Designing a minibinder against a PPC domain-containing protein

A tyrosine sits on an exposed strand at the heart of this site, on a PPC domain-containing protein from unclassified Candidatus Peregrinibacteria. A 67-residue minibinder lays its own first strand alongside it. All structures and binding outcomes here come from computation, not measurement.

Target sequence: MKIKKIGSRLMIKLEKGDEIISCVKQACVDEGIKLASLTGIGATGDVKIGSMDPITGIYASRTFTGMLEIASLKGNITMLDGEPYPHLHIVIGDEDHKAYAGHLIEARINVACEIVMEIIEGEITRSFDKSVQARTWDL

Starting binder: GRRLTVTLDIQVFNFDDDDDDEDPFENPPVVYIDNYDPSKPVTVVGPPKMTPAQREYIERKYNVKLV

A model of the two together, with the target as the first chain:
């Protein structure tokens, strides 16, 4: 992973073998980032996407392995339990141009992933909300 | 054949349980299918920790039979 700060932005290039969630978190720790928005594009060979149904109590995830484009990587950085917490959603495309979307659990880069992080001054924390079975913003 | 492979993982949470020190995402899945194909029925041996409604939902939606 390589990073460059330009004004209020952190430019992040993920390299082959880098995992998106852990690398983004590490970049935030290294740069002291507590609050940000994030967008990116790239390519990946292994992606785990999840969805939660709080009515049924069923959490399903799918791990996609193959030649995948990252058409959209989007989300935010907030604080959870004193650490930067990436909450990212992803849209991937396969070689047949089918799209798959959801909450990003993990993805490993096989070519590159280029990320722009917009750094925001301040802090928003998260806590677990049993009513929706998710970690939501404390506003 | 397709070069894309998919693994399906399903976990189940009981929201009526007030003893919830466990992170539900740390539990092993109740359904795990490597090379998942939704057009082909699969019989899966798994733990009985789900309601009848959850079982019916999973069996119908993912084309599986839980035993």
């Amino acid at each position: 992973m390589k990073i460059k700060k330009i004004g209020s932005r952190l430019m992040i290039k993920l390299e082959k073998g880098d995992e998106i969630i852990s690398c983004v978190k590490q970049a935030c720790v290294d740069e002291g980032i507590k609050l940000a928005s994030l967008t990116g594009i790239g390519a990946t060979g292994d992606v785990k996407i999840g969805s939660m149904d709080p009515i049924t109590g069923i959490y399903a995830s799918r791990t996609f392995t193959g030649m995948l484009e990252i058409a959209s990587l989007k989300g935010n950085i907030t604080m959870l339990d004193g650490e930067p917490y990436p909450h990212l959603h992803i849209v991937i495309g396969d070689e047949d141009h089918k799209a798959y979307a959801g909450h990003l659990i993990e993805a490993r880069i096989n070519v590159a992933c280029e990320i722009v992080m917009e750094i925001i001054e301040g802090e928003i924390t998260r806590s677990f909300d049993k009513s929706v079975q998710a970690r939501t913003w404390d506003l | 054949g397709r070069r894309l492979t998919v693994t399906l993982d399903i976990q189940v949470f009981n929201f009526d349980d007030d003893d919830d020190d466990e992170d539900p995402f740390e539990n092993p899945p109740v359904v795990y299918i490597d090379n998942y194909d939704p057009s082909k029925p699969v019989t899966v041996v798994g733990p009985p920790k789900m309601t009848p409604a959850q079982r019916e939902y999973i069996e119908r939606k993912y084309n599986v039979k839980l035993v």

Initially, binder residues Thr5, Thr7, Asp9, Gln11 and Phe13 form backbone hydrogen bonds with target residues Thr65, Thr63, Ser61, Tyr59 and Gly57, respectively. The binder's Leu4 and Phe15 rest against the target at either end of this ladder, and its helix covers target Ile58. Each design modifies the best one so far, called the current lead.

1. Is D9K with V12L a better binder, a worse binder, or equivalent? Result: A worse binder, by prediction. Binder Lys9 keeps the backbone bond to target Ser61 but brings a positive charge near target Lys48, while binder position 12 stays at the margin. Repulsion is a plausible cause, though the substitutions are not tested separately. The starting binder remains the current lead.

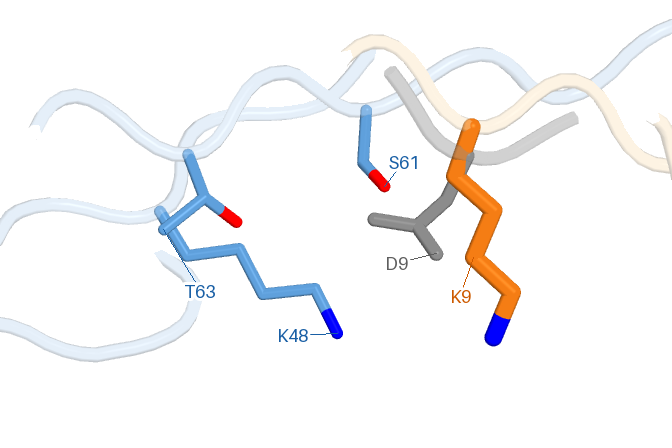
D9K is shown with the old side chain in gray, the new one in orange, and target Lys48, Ser61 and Thr63 in blue. Dashes in these pictures mark polar contacts in a single prediction; a bond that most other predictions lack is treated as absent in the text.

2. What is the binding outcome of D9E with Q11H? Result: A predicted improvement, and both substitutions enter the current lead. Binder Glu9 forms a salt bridge with target Lys48, probably because glutamate reaches one carbon farther than aspartate. Binder His11 keeps the backbone bond to target Tyr59. The bridge is the visible gain, but His11 may contribute too.

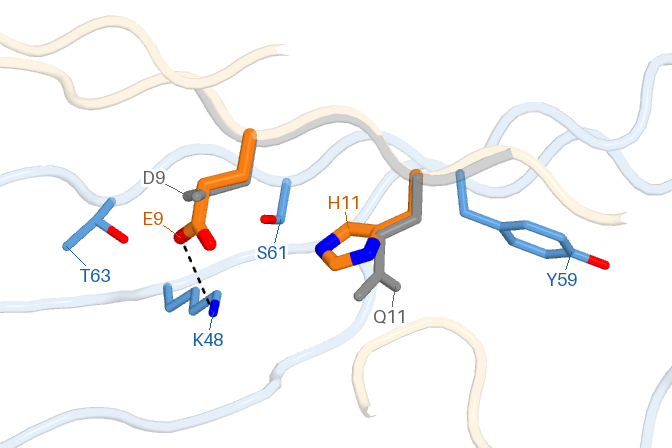
D9E and Q11H appear with target Lys48, Tyr59, Ser61 and Thr63.

3. What is the call on T5S with F13Y: keep, cut, or indifferent? Result: Indifferent; predicted binding is about flat, and the current lead stands. Both positions retain their backbone bonds, to target Thr65 and Gly57. Binder Tyr13 loses the packing that phenylalanine has against target Tyr59, with no evident net cost.

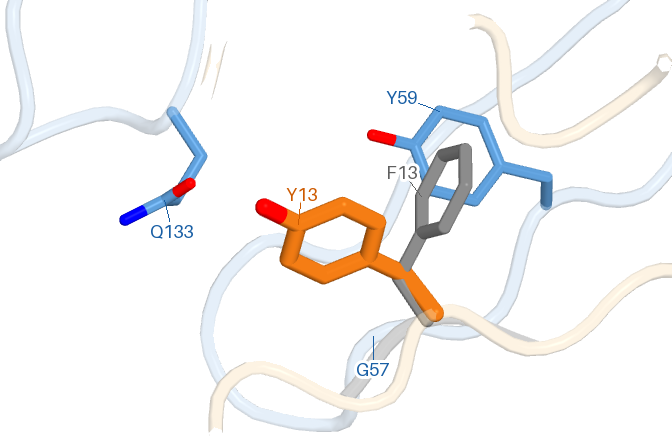
F13Y is shown beside target Gly57, Tyr59 and Gln133.

4. How does L4A with V12Q rate: helps, hurts, or neutral? Result: It hurts predicted binding greatly and is dropped. Binder Leu4 nestles among target Phe64, Leu68, Asp94 and Tyr100, whereas alanine only grazes the area. Binder position 12 stays peripheral, so uncovering this largely hydrophobic patch is the likelier cause. New packing between binder Tyr57 and target Asp53 does not compensate.

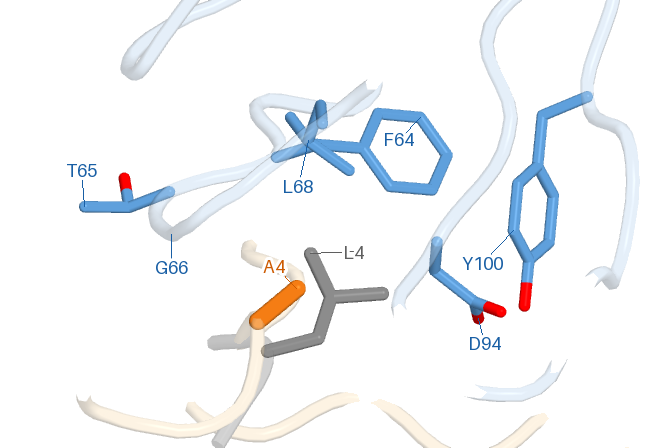
L4A appears with target Phe64, Leu68, Asp94 and Tyr100.

5. Does R3Q with Y36T make a better binder, a worse one, or an equivalent? Result: A far worse binder in the model, so the current lead holds. Binder position 3 loses a faint contact with target Glu95, and position 36 loses one with target Arg62, against which binder Leu8 now settles. These small changes do not explain so large a drop.

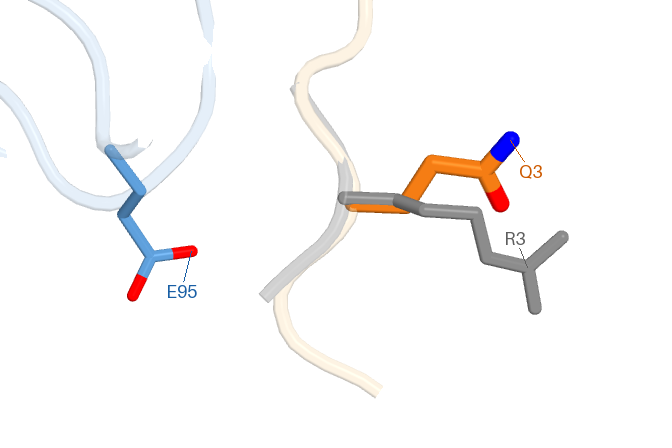
R3Q is shown with target Glu95.

6. What happens to binding with R2H and E9Y? Result: A large predicted reduction, and neither is kept. In the current lead, binder Arg2 brushes target Glu95 and binder Glu9 pairs with target Lys48. The variant cannot be placed reliably, so its contacts are unknown, but tyrosine lacks the charge that the salt bridge requires.

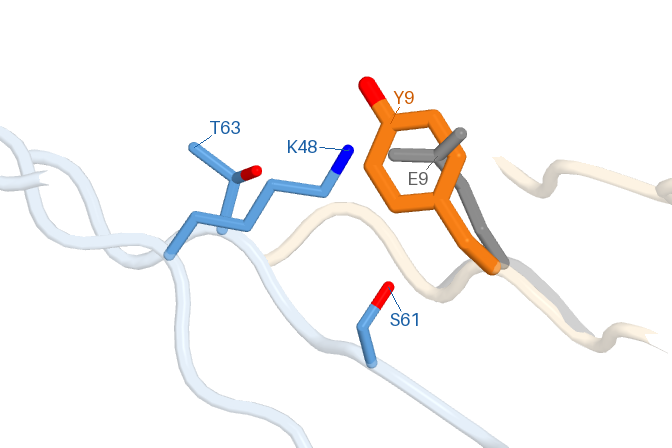
E9Y appears with target Lys48, Ser61 and Thr63.

7. Keep, cut, or indifferent: what is the call on T5K, I10L, F13L and Y62F? Result: Keep; computed binding improves, and all four join the current lead. Binder Leu10 lies against target Ile58 and Ala60, which isoleucine only skims. Binder Leu13 adds packing against target Gly57, while binder Lys5 and Phe62 preserve the earlier contacts. The helix also gains packing against target Asp53 and Thr56. A closer fit may explain the gain, but no single substitution can claim it.

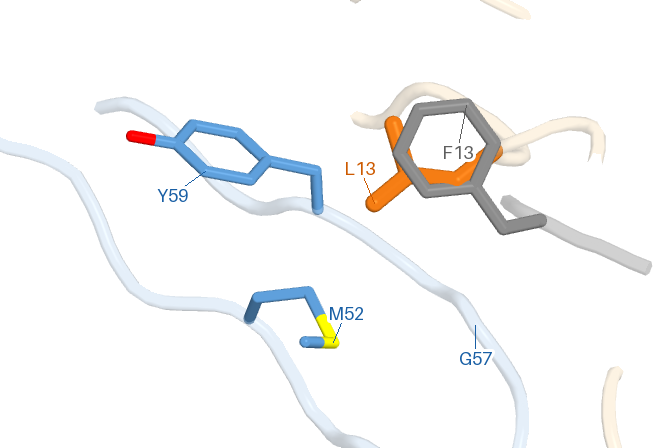
F13L is shown with target Met52, Gly57 and Tyr59.

8. Do L4G, T7Q, F15S and A53S together help, hurt, or stay neutral? Result: They hurt predicted binding and are discarded. Binder Gly4 gives up the patch around target Phe64, and binder Ser15 loses the packing against target Met52, Gly57 and Gln133. Contacts at binder positions 7 and 53 are unchanged, which points to the loss of hydrophobic bulk at the strand's ends.

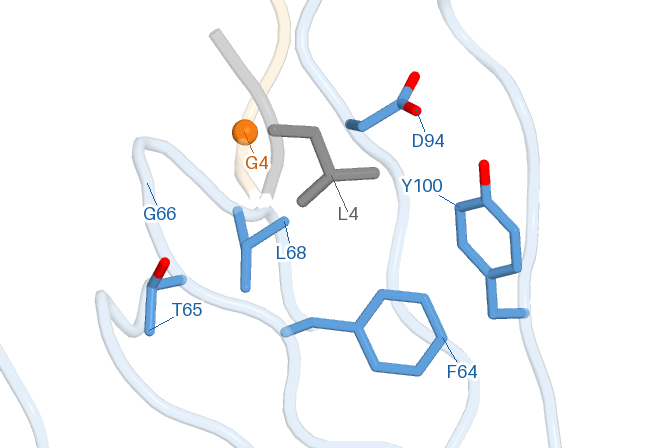
L4G appears with target Phe64, Leu68, Asp94 and Tyr100.

9. Is the design with L13I and F15L better, worse, or equivalent? Result: A better binder by prediction, and it becomes the current lead. Binder Ile13 adds target Met52 to its contacts. Binder Leu15 retains the packing that phenylalanine has and gains a backbone hydrogen bond to target Gln133, while the backbone of binder Asp16 bonds to target Lys130. Together the substitutions may let the loop settle closer.

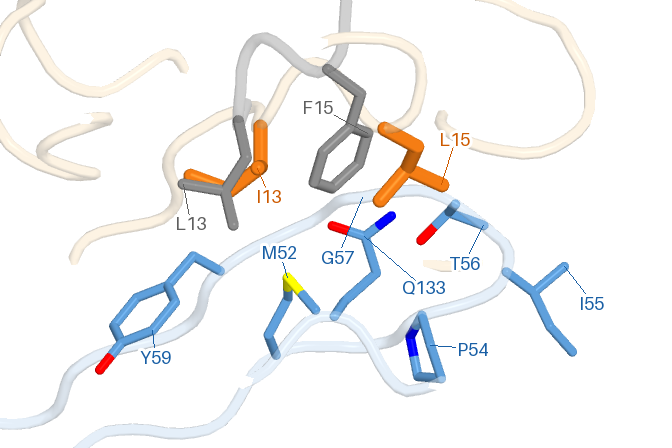
F15L and L13I are shown with target Met52, Gly57, Tyr59 and Gln133.

10. What is the binding outcome of V6W, T7G, L10K and Q54Y? Result: A steep predicted reduction, leaving the current lead in place. No dependable arrangement emerges for the variant. In the current lead, binder Val6 meets target Arg62 and Phe64, binder Leu10 covers target Ile58 and Ala60, and binder Gln54 bonds to the backbone of target Thr56. Added bulk, a charge on a nonpolar surface, or a flexible glycine in the paired strand could each be responsible.

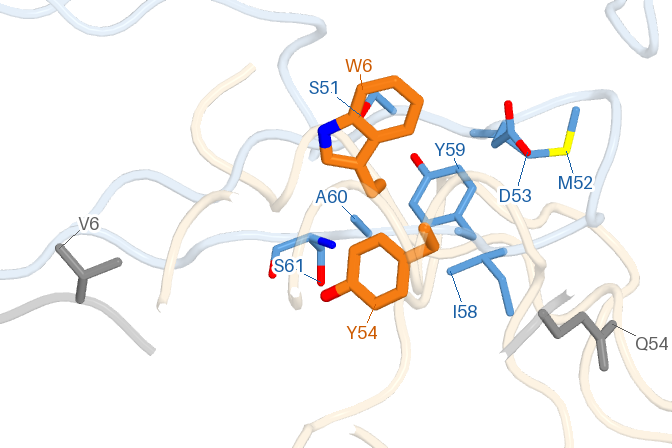
V6W and Q54Y, overlaid on the earlier design's pose, appear with target Met52, Asp53, Ile58, Tyr59 and Ala60.

11. What is the call on H11Q with L15F: keep, cut, or indifferent? Result: Cut; modelled binding worsens. Both positions revert to their starting residues. Binder Gln11 still pairs with target Tyr59, but the loop's backbone bonds to target Gln133 and Lys130 vanish. Binder Pro24 also leaves target Tyr59, and binder Phe25 leaves target Ser61. Alongside design 9, this suggests that leucine suits the loop better, without isolating its effect.

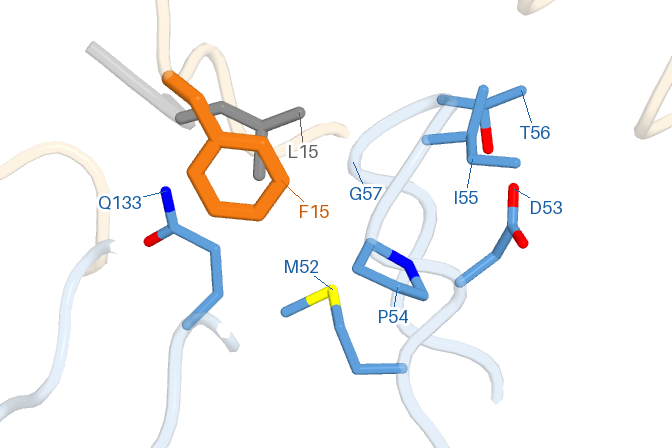
L15F is shown with target Met52, Pro54, Gly57 and Gln133.

12. How does E9Y with F62R rate: helps, hurts, or neutral? Result: It hurts expected binding severely and is not kept. The variant's position on the target is uncertain. It lacks the acidic partner for target Lys48 and puts a charge where binder Phe62 meets target Ala60, and either change could matter.

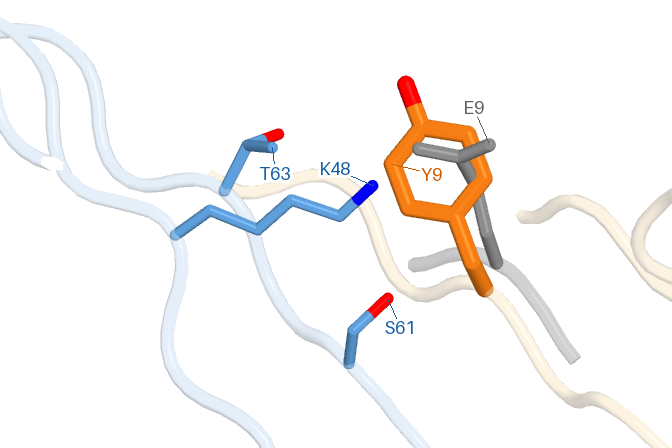
E9Y is drawn beside target Lys48, Ser61 and Thr63.

13. Is E9I with A53S a better binder, a worse binder, or equivalent? Result: A much worse binder, as computed, so the current lead stays. Binder Ile9 keeps the backbone bond to target Ser61 but loses the bridge to target Lys48, and binder Ser53 loses a marginal contact with target Thr56. The loop's backbone bonds to target Gln133 and Lys130 also go, as does binder Phe25's packing against target Ser61, although binder Tyr57 gains a hydrogen bond to target Asp53. The missing charge is the likeliest cause, consistent with both E9Y designs.

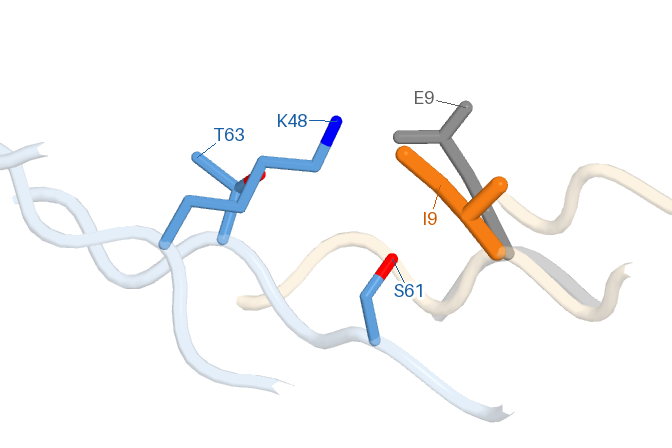
E9I appears with target Lys48, Ser61 and Thr63.

14. What happens to binding with I13T and D18Q? Result: A predicted reduction, and neither is carried forward. Binder Thr13 adds a hydrogen bond to the backbone of target Gly57 but surrenders packing there and against target Met52 and Tyr59. Binder Gln18 loses aspartate's salt bridge to target Lys130. These losses apparently outweigh the added bond and new packing between binder Val12 and target Ile58.

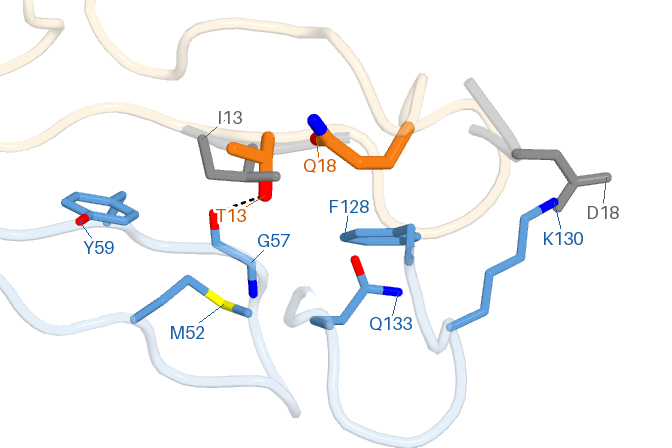
I13T and D18Q are shown with target Met52, Gly57, Tyr59, Phe128 and Lys130.

15. Keep, cut, or indifferent: what is the call on L8Q with L10Y? Result: Cut; predicted binding worsens sharply. The model finds no trustworthy placement. Tyrosine may be too large for the spot that binder Leu10 fills against target Ile58 and Ala60. Binder Leu8 has little contact with the target, so any role it plays may lie in the binder's own fold.

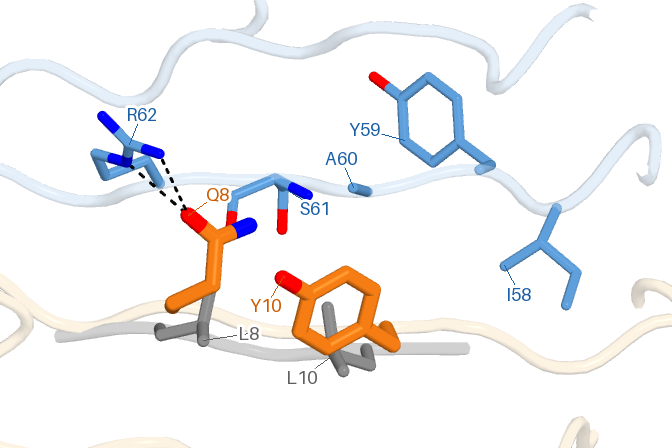
L10Y and L8Q appear with target Ile58, Tyr59, Ala60, Ser61 and Arg62.

16. Does K5E with F62A help, hurt, or stay neutral? Result: It hurts computed binding heavily, and the current lead is retained. The variant's contacts cannot be read with confidence. Alanine removes the ring that meets target Ala60, a plausible cost. Binder Lys5 bonds to target Thr65 through its backbone, which glutamate could also do, but an effect of the reversed charge cannot be excluded.

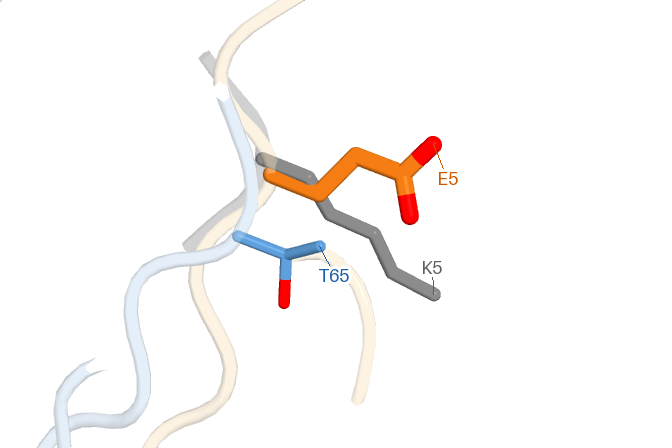
K5E is shown with target Thr65.

17. Does L10M with F62Y make a better binder, a worse one, or an equivalent? Result: A far worse binder by prediction, and both are dropped. Binder Met10 and Tyr62 still reach target Ala60, but Met10 lets go of target Ile58, and binder Phe25 comes away from target Lys48 and Ser61. Earlier leads tolerate Tyr62, so methionine or the combination may be what loosens the fit.

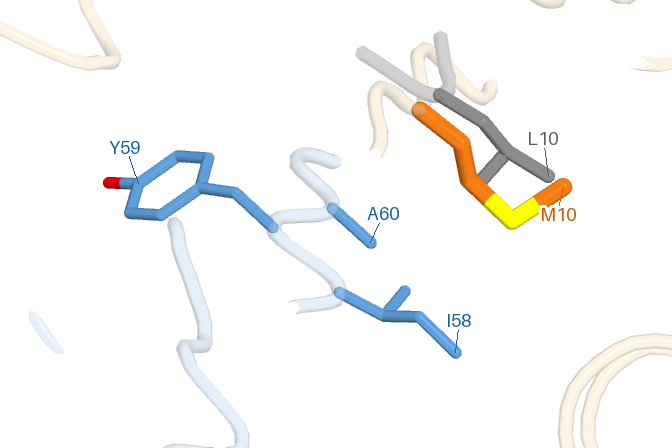
L10M appears with target Ile58, Tyr59 and Ala60.

The best overall is design 9, which is predicted to bind far better than the start. It carries T5K, D9E, I10L, Q11H, F13I, F15L and Y62F.

Final binder: GRRLKVTLELHVINLDDDDDDEDPFENPPVVYIDNYDPSKPVTVVGPPKMTPAQREYIERKFNVKLV

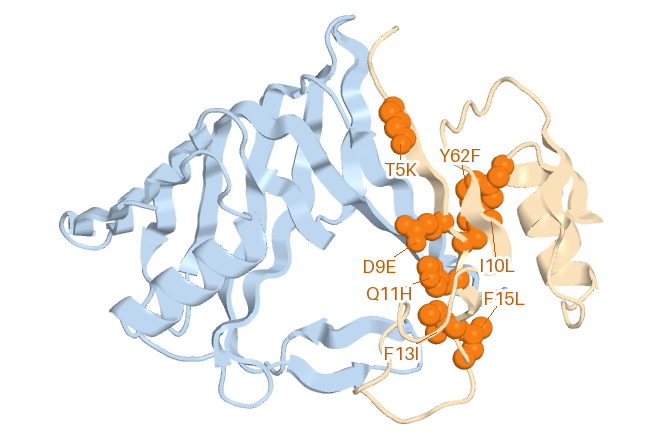
The whole final complex shows the target in pale blue and the binder in pale orange, with side chains that differ from the start as orange spheres.

The predictions favor a binder strand whose positions 5, 7, 9, 11 and 13 pair with the target backbone from Thr65 to Gly57, supported by well-fitted nonpolar side chains. Binder Leu4 covers the patch around target Phe64, with binder Val6 nearby. Binder Leu10 and the helix, including Phe62, cover target Ile58 and Ala60, while binder Ile13 and Leu15 gather around target Met52. Acidic partners for the target's lysines are also favored, especially binder Glu9 for Lys48 and probably binder Asp18 for Lys130.

The predictions disfavor very small residues at binder positions 4, 15 and 62, a neutral or positive residue at 9, lysine, tyrosine or methionine at 10, threonine at 13, and arginine at 62. Because every design changes more than one residue, each of these preferences remains an inference.